Student: The target is a calcium-binding protein from an unclassified Rhizobium, possibly just one domain of it, and the binder is a nanobody.

Target: MAKITGNNKANKLEGTSKADIISGLGGNDKISGHRGDDILKGDTGNDRIGGGQDHDKLNGGSGKDTFVFNSFAAKDSDRITDFVPKTDKLEFTHNVFELGLGKLDAKEFFSGTKAHDADDRFIYDKKTGNLYYDDDGNGSHSQHLVVTLTNHASITAHDFLII

Starting nanobody: EVQLVESGGGVVQPGGSLRLSCVASRIDFSTFVMAWYRQTPGNQRDWLATISSQGRTSYADSVKGRFTVSRDNAKNTVYLQMNSLRPEDTALYYCRDFMFEYWGQGTLVTVSS

Structure prediction before any mutation:
């Protein structure tokens, strides 16, 4: 386990292949945990946080923070402790999630426990804070837990960005 | 310091092939999504291909079927195999990581008869 601490300037902080604790402090930081169950904190500033592989605990802190996801495997699901709708962003890689670039279409987001039609791709259960991805909506494929928002934030499609 | 360094560019005739490499130094990209872009003078960089950390690939329509992106994580390297090259593929080719958002310096590909 490593403890990695930035400073009050913009930092690029990279974890190891083991469980790490990373704090950005001030500045607009970019933080990657890589492998291992990491604890990643942006602190102040507008931070870009990617947990990487395995189960990570992510805290954006103050500012406009971006949480980066490139997997929907259950072993890679993360927790975000302090997501702020309309301020922070959930960012998903277009080729992994098979979605068009840019803003998520409102019809691709559903607040509920499972997809309600064939267009849904992200399903958010506010009661649990669980955000799921389902590649065929209400079809026969299973949905996959991507991240849990432990503060149960009221998110909408406007909080998503596909890159 | 962290660098992405592209190589493998050069002059080739239409219909020819080139293989580009992007080697990262002083940073491990094995868990990052990586991509290739190209740029002609006076224009924005155009996205070409993306490869996820697990090897999932996607391509722009203009290069689909002709270009192949791959990676060798042990060598911290991403490749772009370019086949059936056309004059309109003439450009400066860049690699990019999506996590820290570094760009390489670019490698020039010229396709001319």
């Amino acid at each position: 386990m490593a403890k990695i601490t930035g400073n009050n300037k913009a930092n690029k902080l990279e974890g190891t292949s083991k469980a790490d604790i990373i704090s950005g402090l001030g500045g607009n930081d970019k933080i990657s945990g890589h492998r291992g169950d990491d604890i990643l904190k942006g602190d102040t500033g507008n931070d870009r946080i990617g947990g990487g592989q395995d189960h990570d605990k992510l805290n954006g802190g103050s500012g406009k923070d971006t949480f980066v996801f490139n997997s929907f495997a259950a072993k890679d699901s993360d927790r975000i402790t302090d997501f702020v709708p309309k301020t922070d962003k959930l960012e998903f890689t277009h080729n992994v999630f098979e979605l068009g670039l840019g803003k998520l279409d409102a019809k691709e987001f559903f607040s509920g426990t499972k997809a309600h039609d064939a267009d849904d791709r992200f399903i958010y259960d506010k009661k649990t804070g669980n955000l799921y991805y389902d590649d065929d909506g209400n079809g026969s494929h299973s949905q996959h837990l991507v991240v849990t928002l432990t503060n149960h934030a009221s998110i909408t499609a406007h909080d998503f960005l596909i890159i | 310091e962290v660098q992405l360094v592209e190589s493998g560019g050069g002059v080739v005739q239409p219909g020819g092939s080139l293989r580009l490499s992007c080697v990262a130094s002083r940073i491990d990209f094995s868990t990052f999504v990586m991509a290739w872009y190209r740029q002609t003078p006076g224009n924005q960089r155009d996205w070409l291909a993306t490869i996820s950390s697990q090897g999932r690939t996607s391509y722009a329509d203009s290069v689909k079927g002709r270009f192949t992106v791959s990676r060798d994580n042990a060598k911290n390297t991403v490749y772009l195999q370019m086949n059936s090259l056309r004059p309109e593929d003439t450009a400066l080719y860049y690699c990019r990581d999506f996590m820290f958002e570094y760009w390489g310096q670019g490698t020039l590909v010229t396709v001319s008869s």

Where do they meet?

Tutor: On the target's strands around K12, E14, K30, S32 and R48, its loop residues H34, N70 and E98, and its helical stretch from H94 to V96. Numbering is sequential along each chain, not an antibody scheme. All structures and binding effects here are a model's predictions, presumably reasonable but not measured.

Student: What does V33D in CDR1 do?

Tutor: Predicted binding is weaker. Valine packs against target N70 and T93, and aspartate keeps both contacts while adding hydrogen bonds. Those may not repay the cost of partly burying a charge. The starting design remains the baseline.

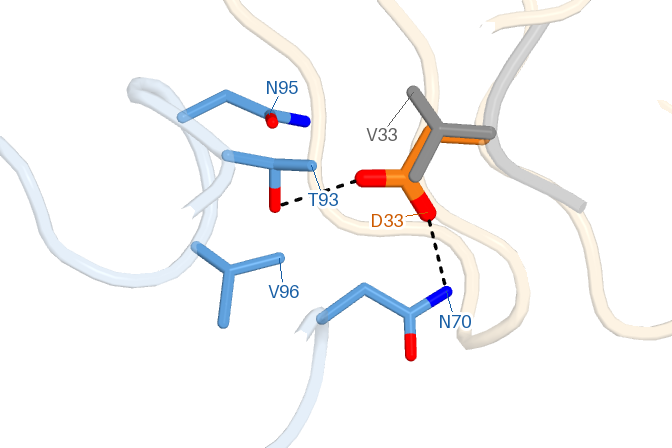
V33D beside target N70, T93, N95 and V96, with the old side chain gray, the new one orange and target residues blue. Each close-up shows one of several predicted models, with close polar atoms joined by dashes; some don't hold up in repeat predictions, and the text doesn't count them.

Student: And its neighbor, F32G?

Tutor: Predicted affinity decreases. The ring lies against target S32 and H34, whereas glycine only grazes target N70. Binder F100 also loses target I31, so the ring may help seat CDR3.

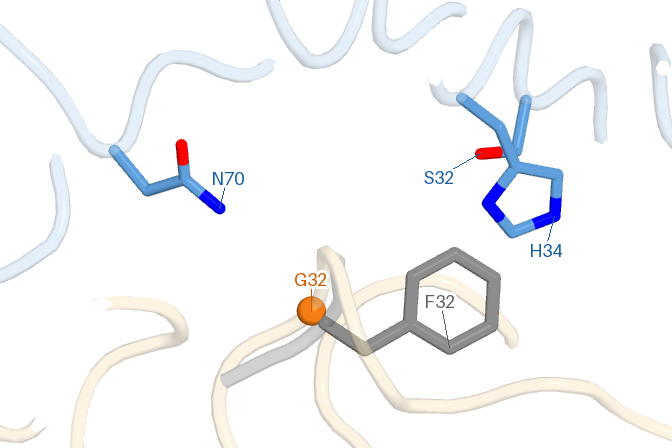
F32G with target S32, H34 and N70.

Student: What about S52G/F100Q, in CDR2 and CDR3?

Tutor: Predicted binding is much weaker, with no reliable pose to inspect. In the baseline, S52 merely brushes target N95 and V96, while F100 covers target E14, K30, I31 and S32. Losing the ring is the likelier cause, though the pair cannot prove it.

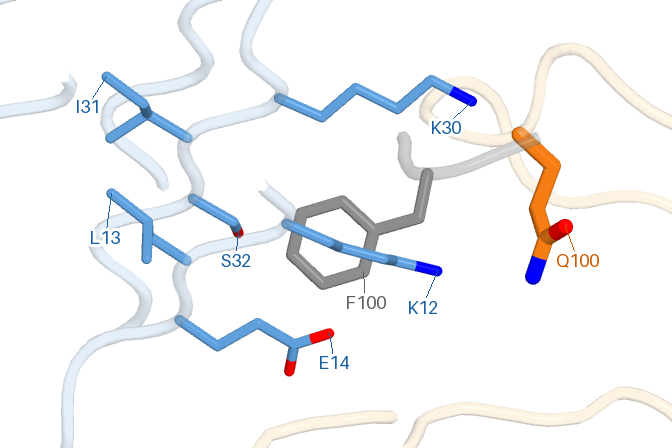
F100Q with target K12, L13, E14, K30, I31 and S32.

Student: Suppose F100T is the only mutation?

Tutor: Predicted affinity falls sharply, and the model cannot place the nanobody confidently. Threonine is probably too short to cover the strand surface that the ring spans.

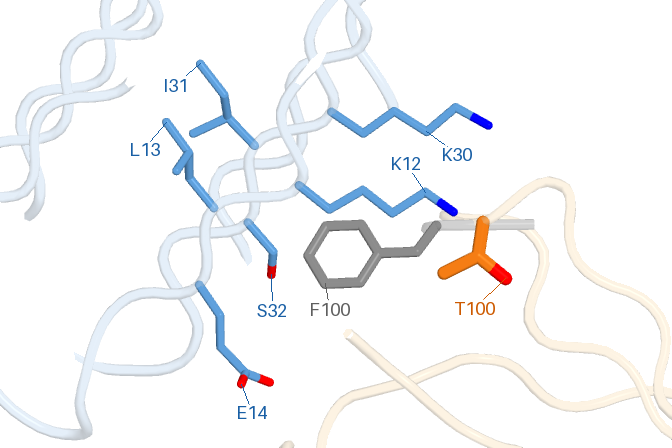
F100T laid onto the baseline pose, with target K12, L13, E14, K30, I31 and S32.

Student: How does I27P/S53G, in CDR1 and CDR2, fare?

Tutor: It gives much weaker predicted binding and an uncertain pose. I27 hardly reaches target E14, and S53 hardly reaches target N70, so contacts don't explain this. Proline restricts a backbone and glycine loosens it, so either might reshape its loop.

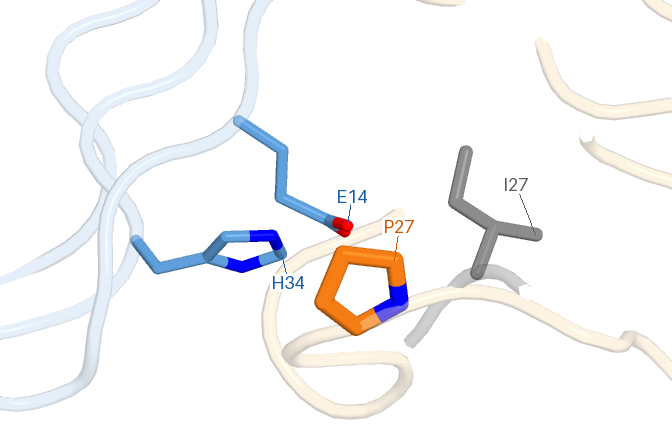
I27P laid onto the baseline pose, with target E14 and H34.

Student: What happens with F98L in CDR3?

Tutor: Predicted affinity decreases greatly, leaving no dependable pose. F98 rests on target T93 and I163, and its backbone hydrogen-bonds to target R48. Leucine is also hydrophobic, so the ring's size or flat shape seems to matter.

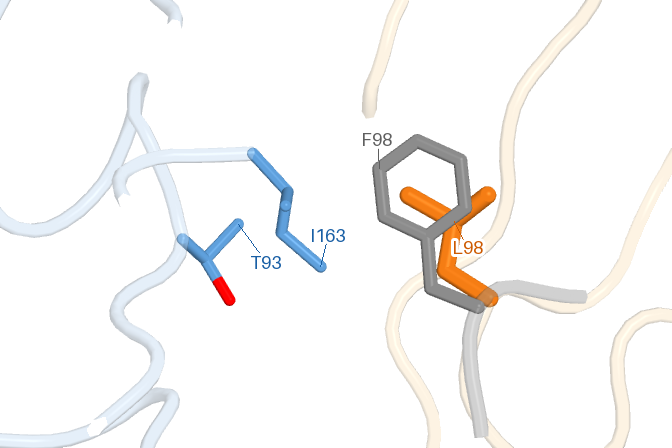
F98L with target T93 and I163.

Student: And F32D/M99Y, in CDR1 and CDR3?

Tutor: Predicted binding is far weaker, and the placement is unreliable. Aspartate replaces the ring lying on target S32 and H34. Tyrosine may be too bulky where flexible M99 fits against target R48, I49, G50 and V68. Either could be responsible.

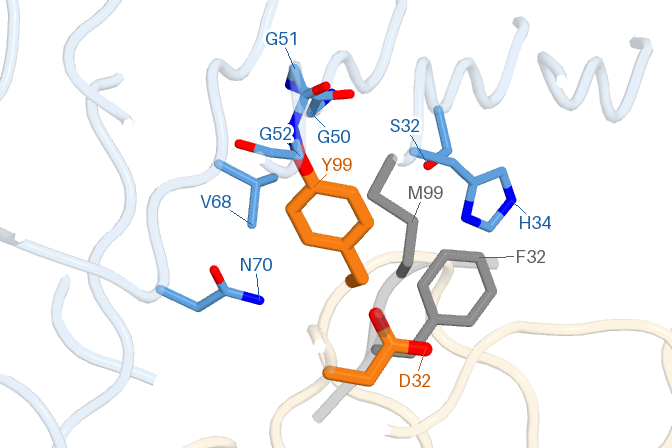
F32D/M99Y with target S32, H34, G50, G51, G52, V68 and N70.

Student: What about R56Y/E101D, in CDR2 and CDR3?

Tutor: There is a large decrease in predicted affinity, without a trustworthy pose. R56 forms a salt bridge with target E98, and E101 forms one with target K30. Tyrosine removes the first charge and aspartate shortens the reach of the second, so both bridges may suffer.

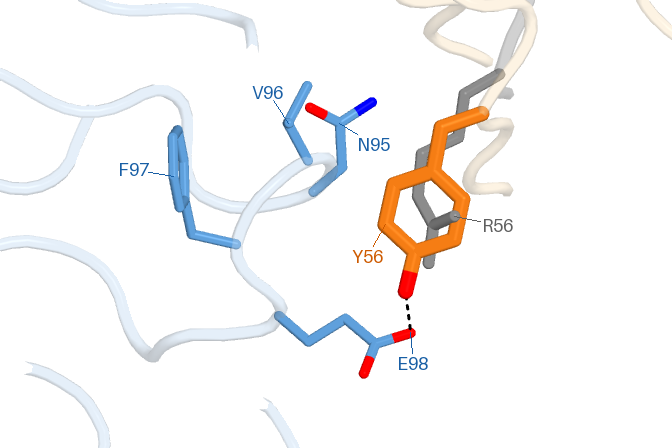
R56Y with target N95, V96, F97 and E98.

Student: How about F32Y/T50F, in CDR1 and CDR2?

Tutor: Predicted binding becomes much weaker, and no convincing complex emerges. Small T50 sits against target N95, where a ring might crowd the helix. The added hydroxyl at binder position 32 could also fit poorly by target S32 and H34.

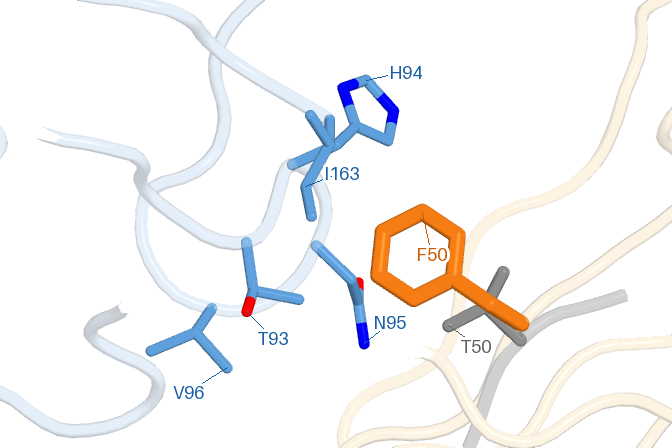
T50F with target T93, H94, N95, V96 and I163.

Student: What does F100G do?

Tutor: Predicted affinity drops steeply, again with the pose in doubt. Glycine could in principle keep the backbone hydrogen bond to target K30, but it has no side chain to pack. Like threonine, it suggests this spot needs a broad hydrophobic surface.

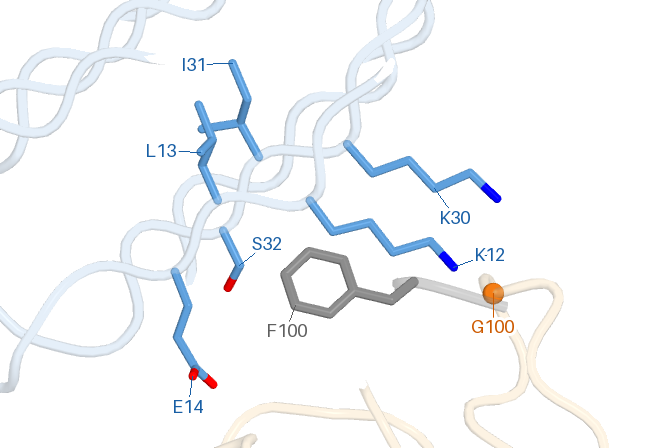
F100G laid onto the baseline pose, with target K12, L13, E14, K30, I31 and S32.

Student: And V33D/R56K?

Tutor: Predicted binding is stronger, and this variant becomes the baseline. D33 hydrogen-bonds to target N70 and T93. Lysine keeps arginine's salt bridge to target E98, gives up one hydrogen bond to target N95, and now packs on target N95 and V96. Binder S58 also gains a hydrogen bond to target N95. Since V33D alone lowers predicted affinity, R56K makes the difference here, perhaps by letting CDR2 settle against the helix. Whether it would help without D33 is unknown.

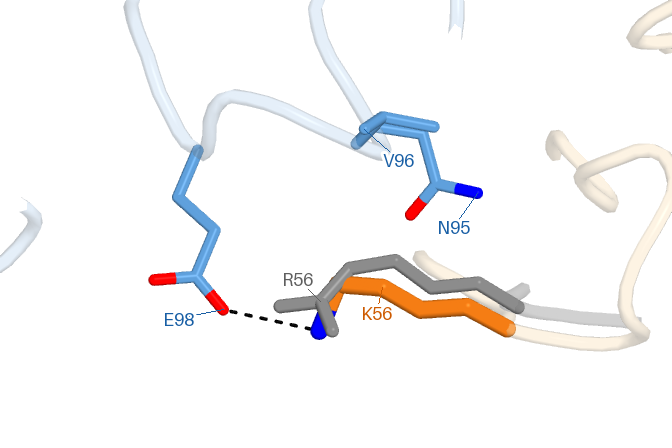
R56K with target N95, V96 and E98.

Student: From that baseline, what does M99L do?

Tutor: Predicted affinity decreases. Leucine keeps target G50, V68 and the backbone bond to target R48, and picks up target S32, but no longer packs on target R48 or I49. Elsewhere, binder D33 gains packing on target N70, while binder F100 loses a contact with target K12. Methionine's longer, unbranched chain seems to follow this strand better.

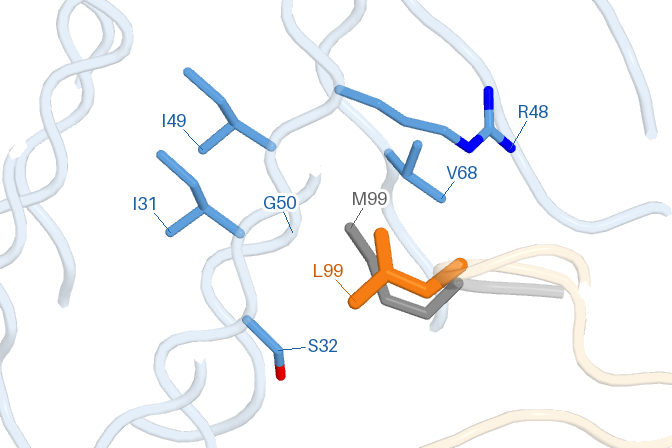
M99L with target I31, S32, R48, I49, G50 and V68.

Student: What about S52R/E101P?

Tutor: Much weaker binding is predicted, with no credible pose. In this baseline, E101 forms salt bridges with both target K30 and R48, which proline cannot do. Arginine also adds bulk near target N95 and V96, so the blame cannot be assigned.

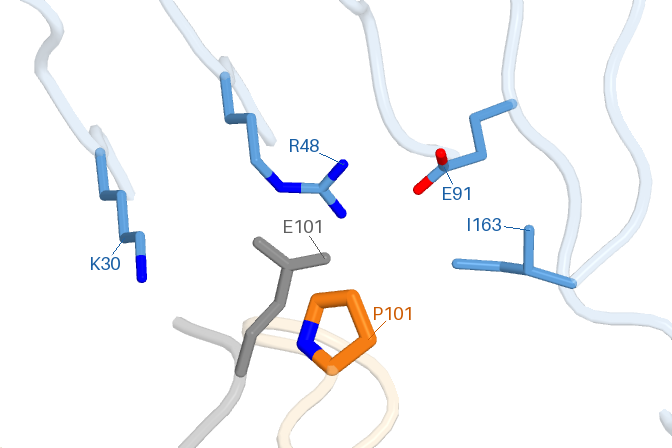
E101P with target K30, R48, E91 and I163.

Student: And F32Y/K56R?

Tutor: Predicted affinity decreases markedly, and the pose is unresolved. This restores the D33 and R56 pairing, already unfavorable in the predictions, and adds a hydroxyl to the ring by target S32 and H34. Both F32Y variants fare badly, but neither isolates it.

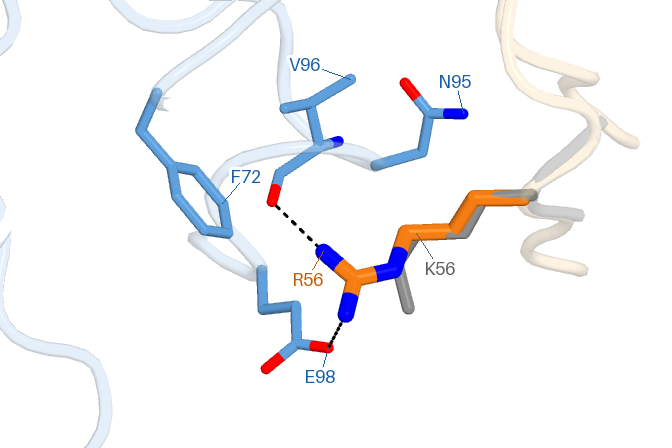
K56R with target F72, N95, V96 and E98.

Student: How does I27Y/K56E fare?

Tutor: Predicted binding is far weaker, with no clear placement. Glutamate puts a negative charge where lysine pairs with target E98, so repulsion is plausible. The larger residue at binder position 27, near target E14, may contribute too.

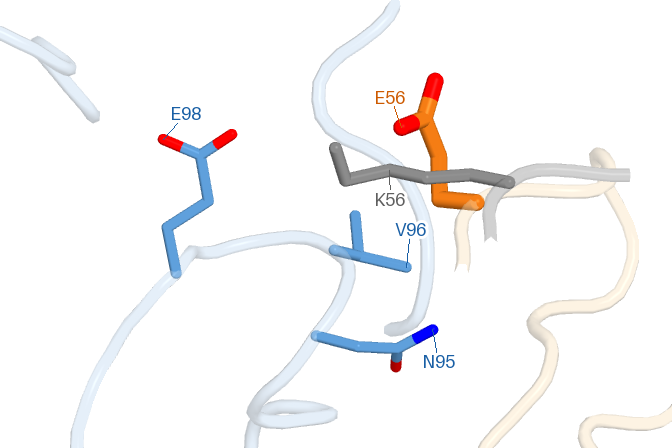
K56E with target N95, V96 and E98.

Student: What about Y102D in CDR3?

Tutor: Predicted affinity increases, and the mutation is kept. Tyrosine only packs against target K12, while aspartate forms a salt bridge with it. That charge pairing apparently outweighs losing the ring, along with binder K56's contact with target V96.

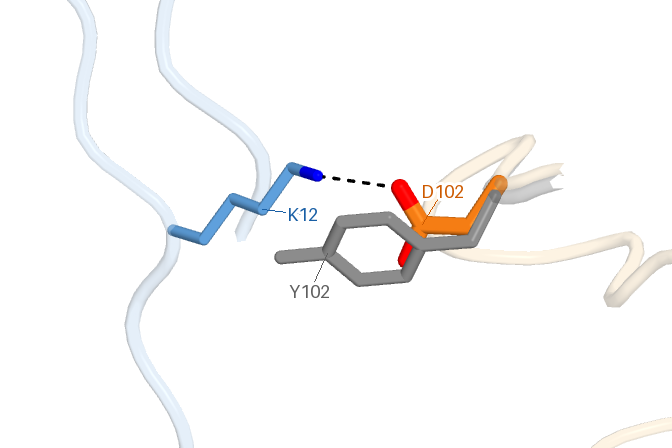
Y102D with target K12.

Student: Which design is best overall?

Tutor: V33D/R56K/Y102D. Its predicted binding is much stronger than the starting design's, though confidence in the modelled interface is only moderate.

Final nanobody: EVQLVESGGGVVQPGGSLRLSCVASRIDFSTFDMAWYRQTPGNQRDWLATISSQGKTSYADSVKGRFTVSRDNAKNTVYLQMNSLRPEDTALYYCRDFMFEDWGQGTLVTVSS

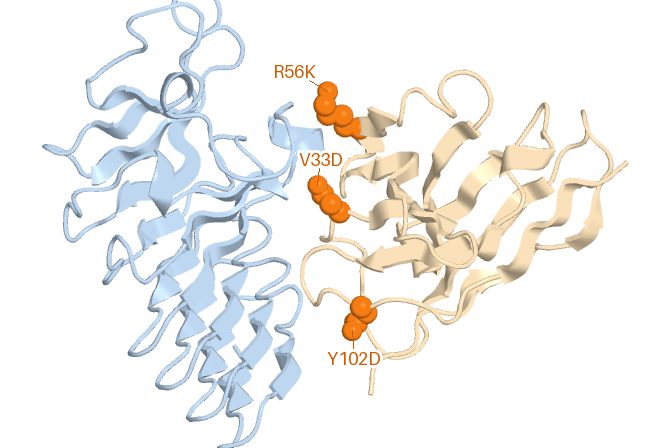
The final complex, with the target pale blue, the binder pale orange and the side chains that differ from the start as orange spheres.

Student: So what does this target want from a binder?

Tutor: The predictions favor a hydrophobic CDR3 run of F98, M99 and F100 on the target's strands, with backbone hydrogen bonds to target R48 and K30. Acidic binder residues follow it: E101 for target K30 and R48, and D102 for target K12. In CDR1, they favor F32 against target S32 and H34, beside T31 with its hydrogen bonds to target H34 and N70. In CDR2, they favor K56 facing target E98, and binder D33 is supported only alongside that lysine.

They argue against shrinking the rings at binder positions 32, 98 and 100, or replacing M99 with leucine. Paired mutations also suggest, less firmly, avoiding proline in these loops, bulk at binder positions 50 and 52, and loss of the positive charge at 56.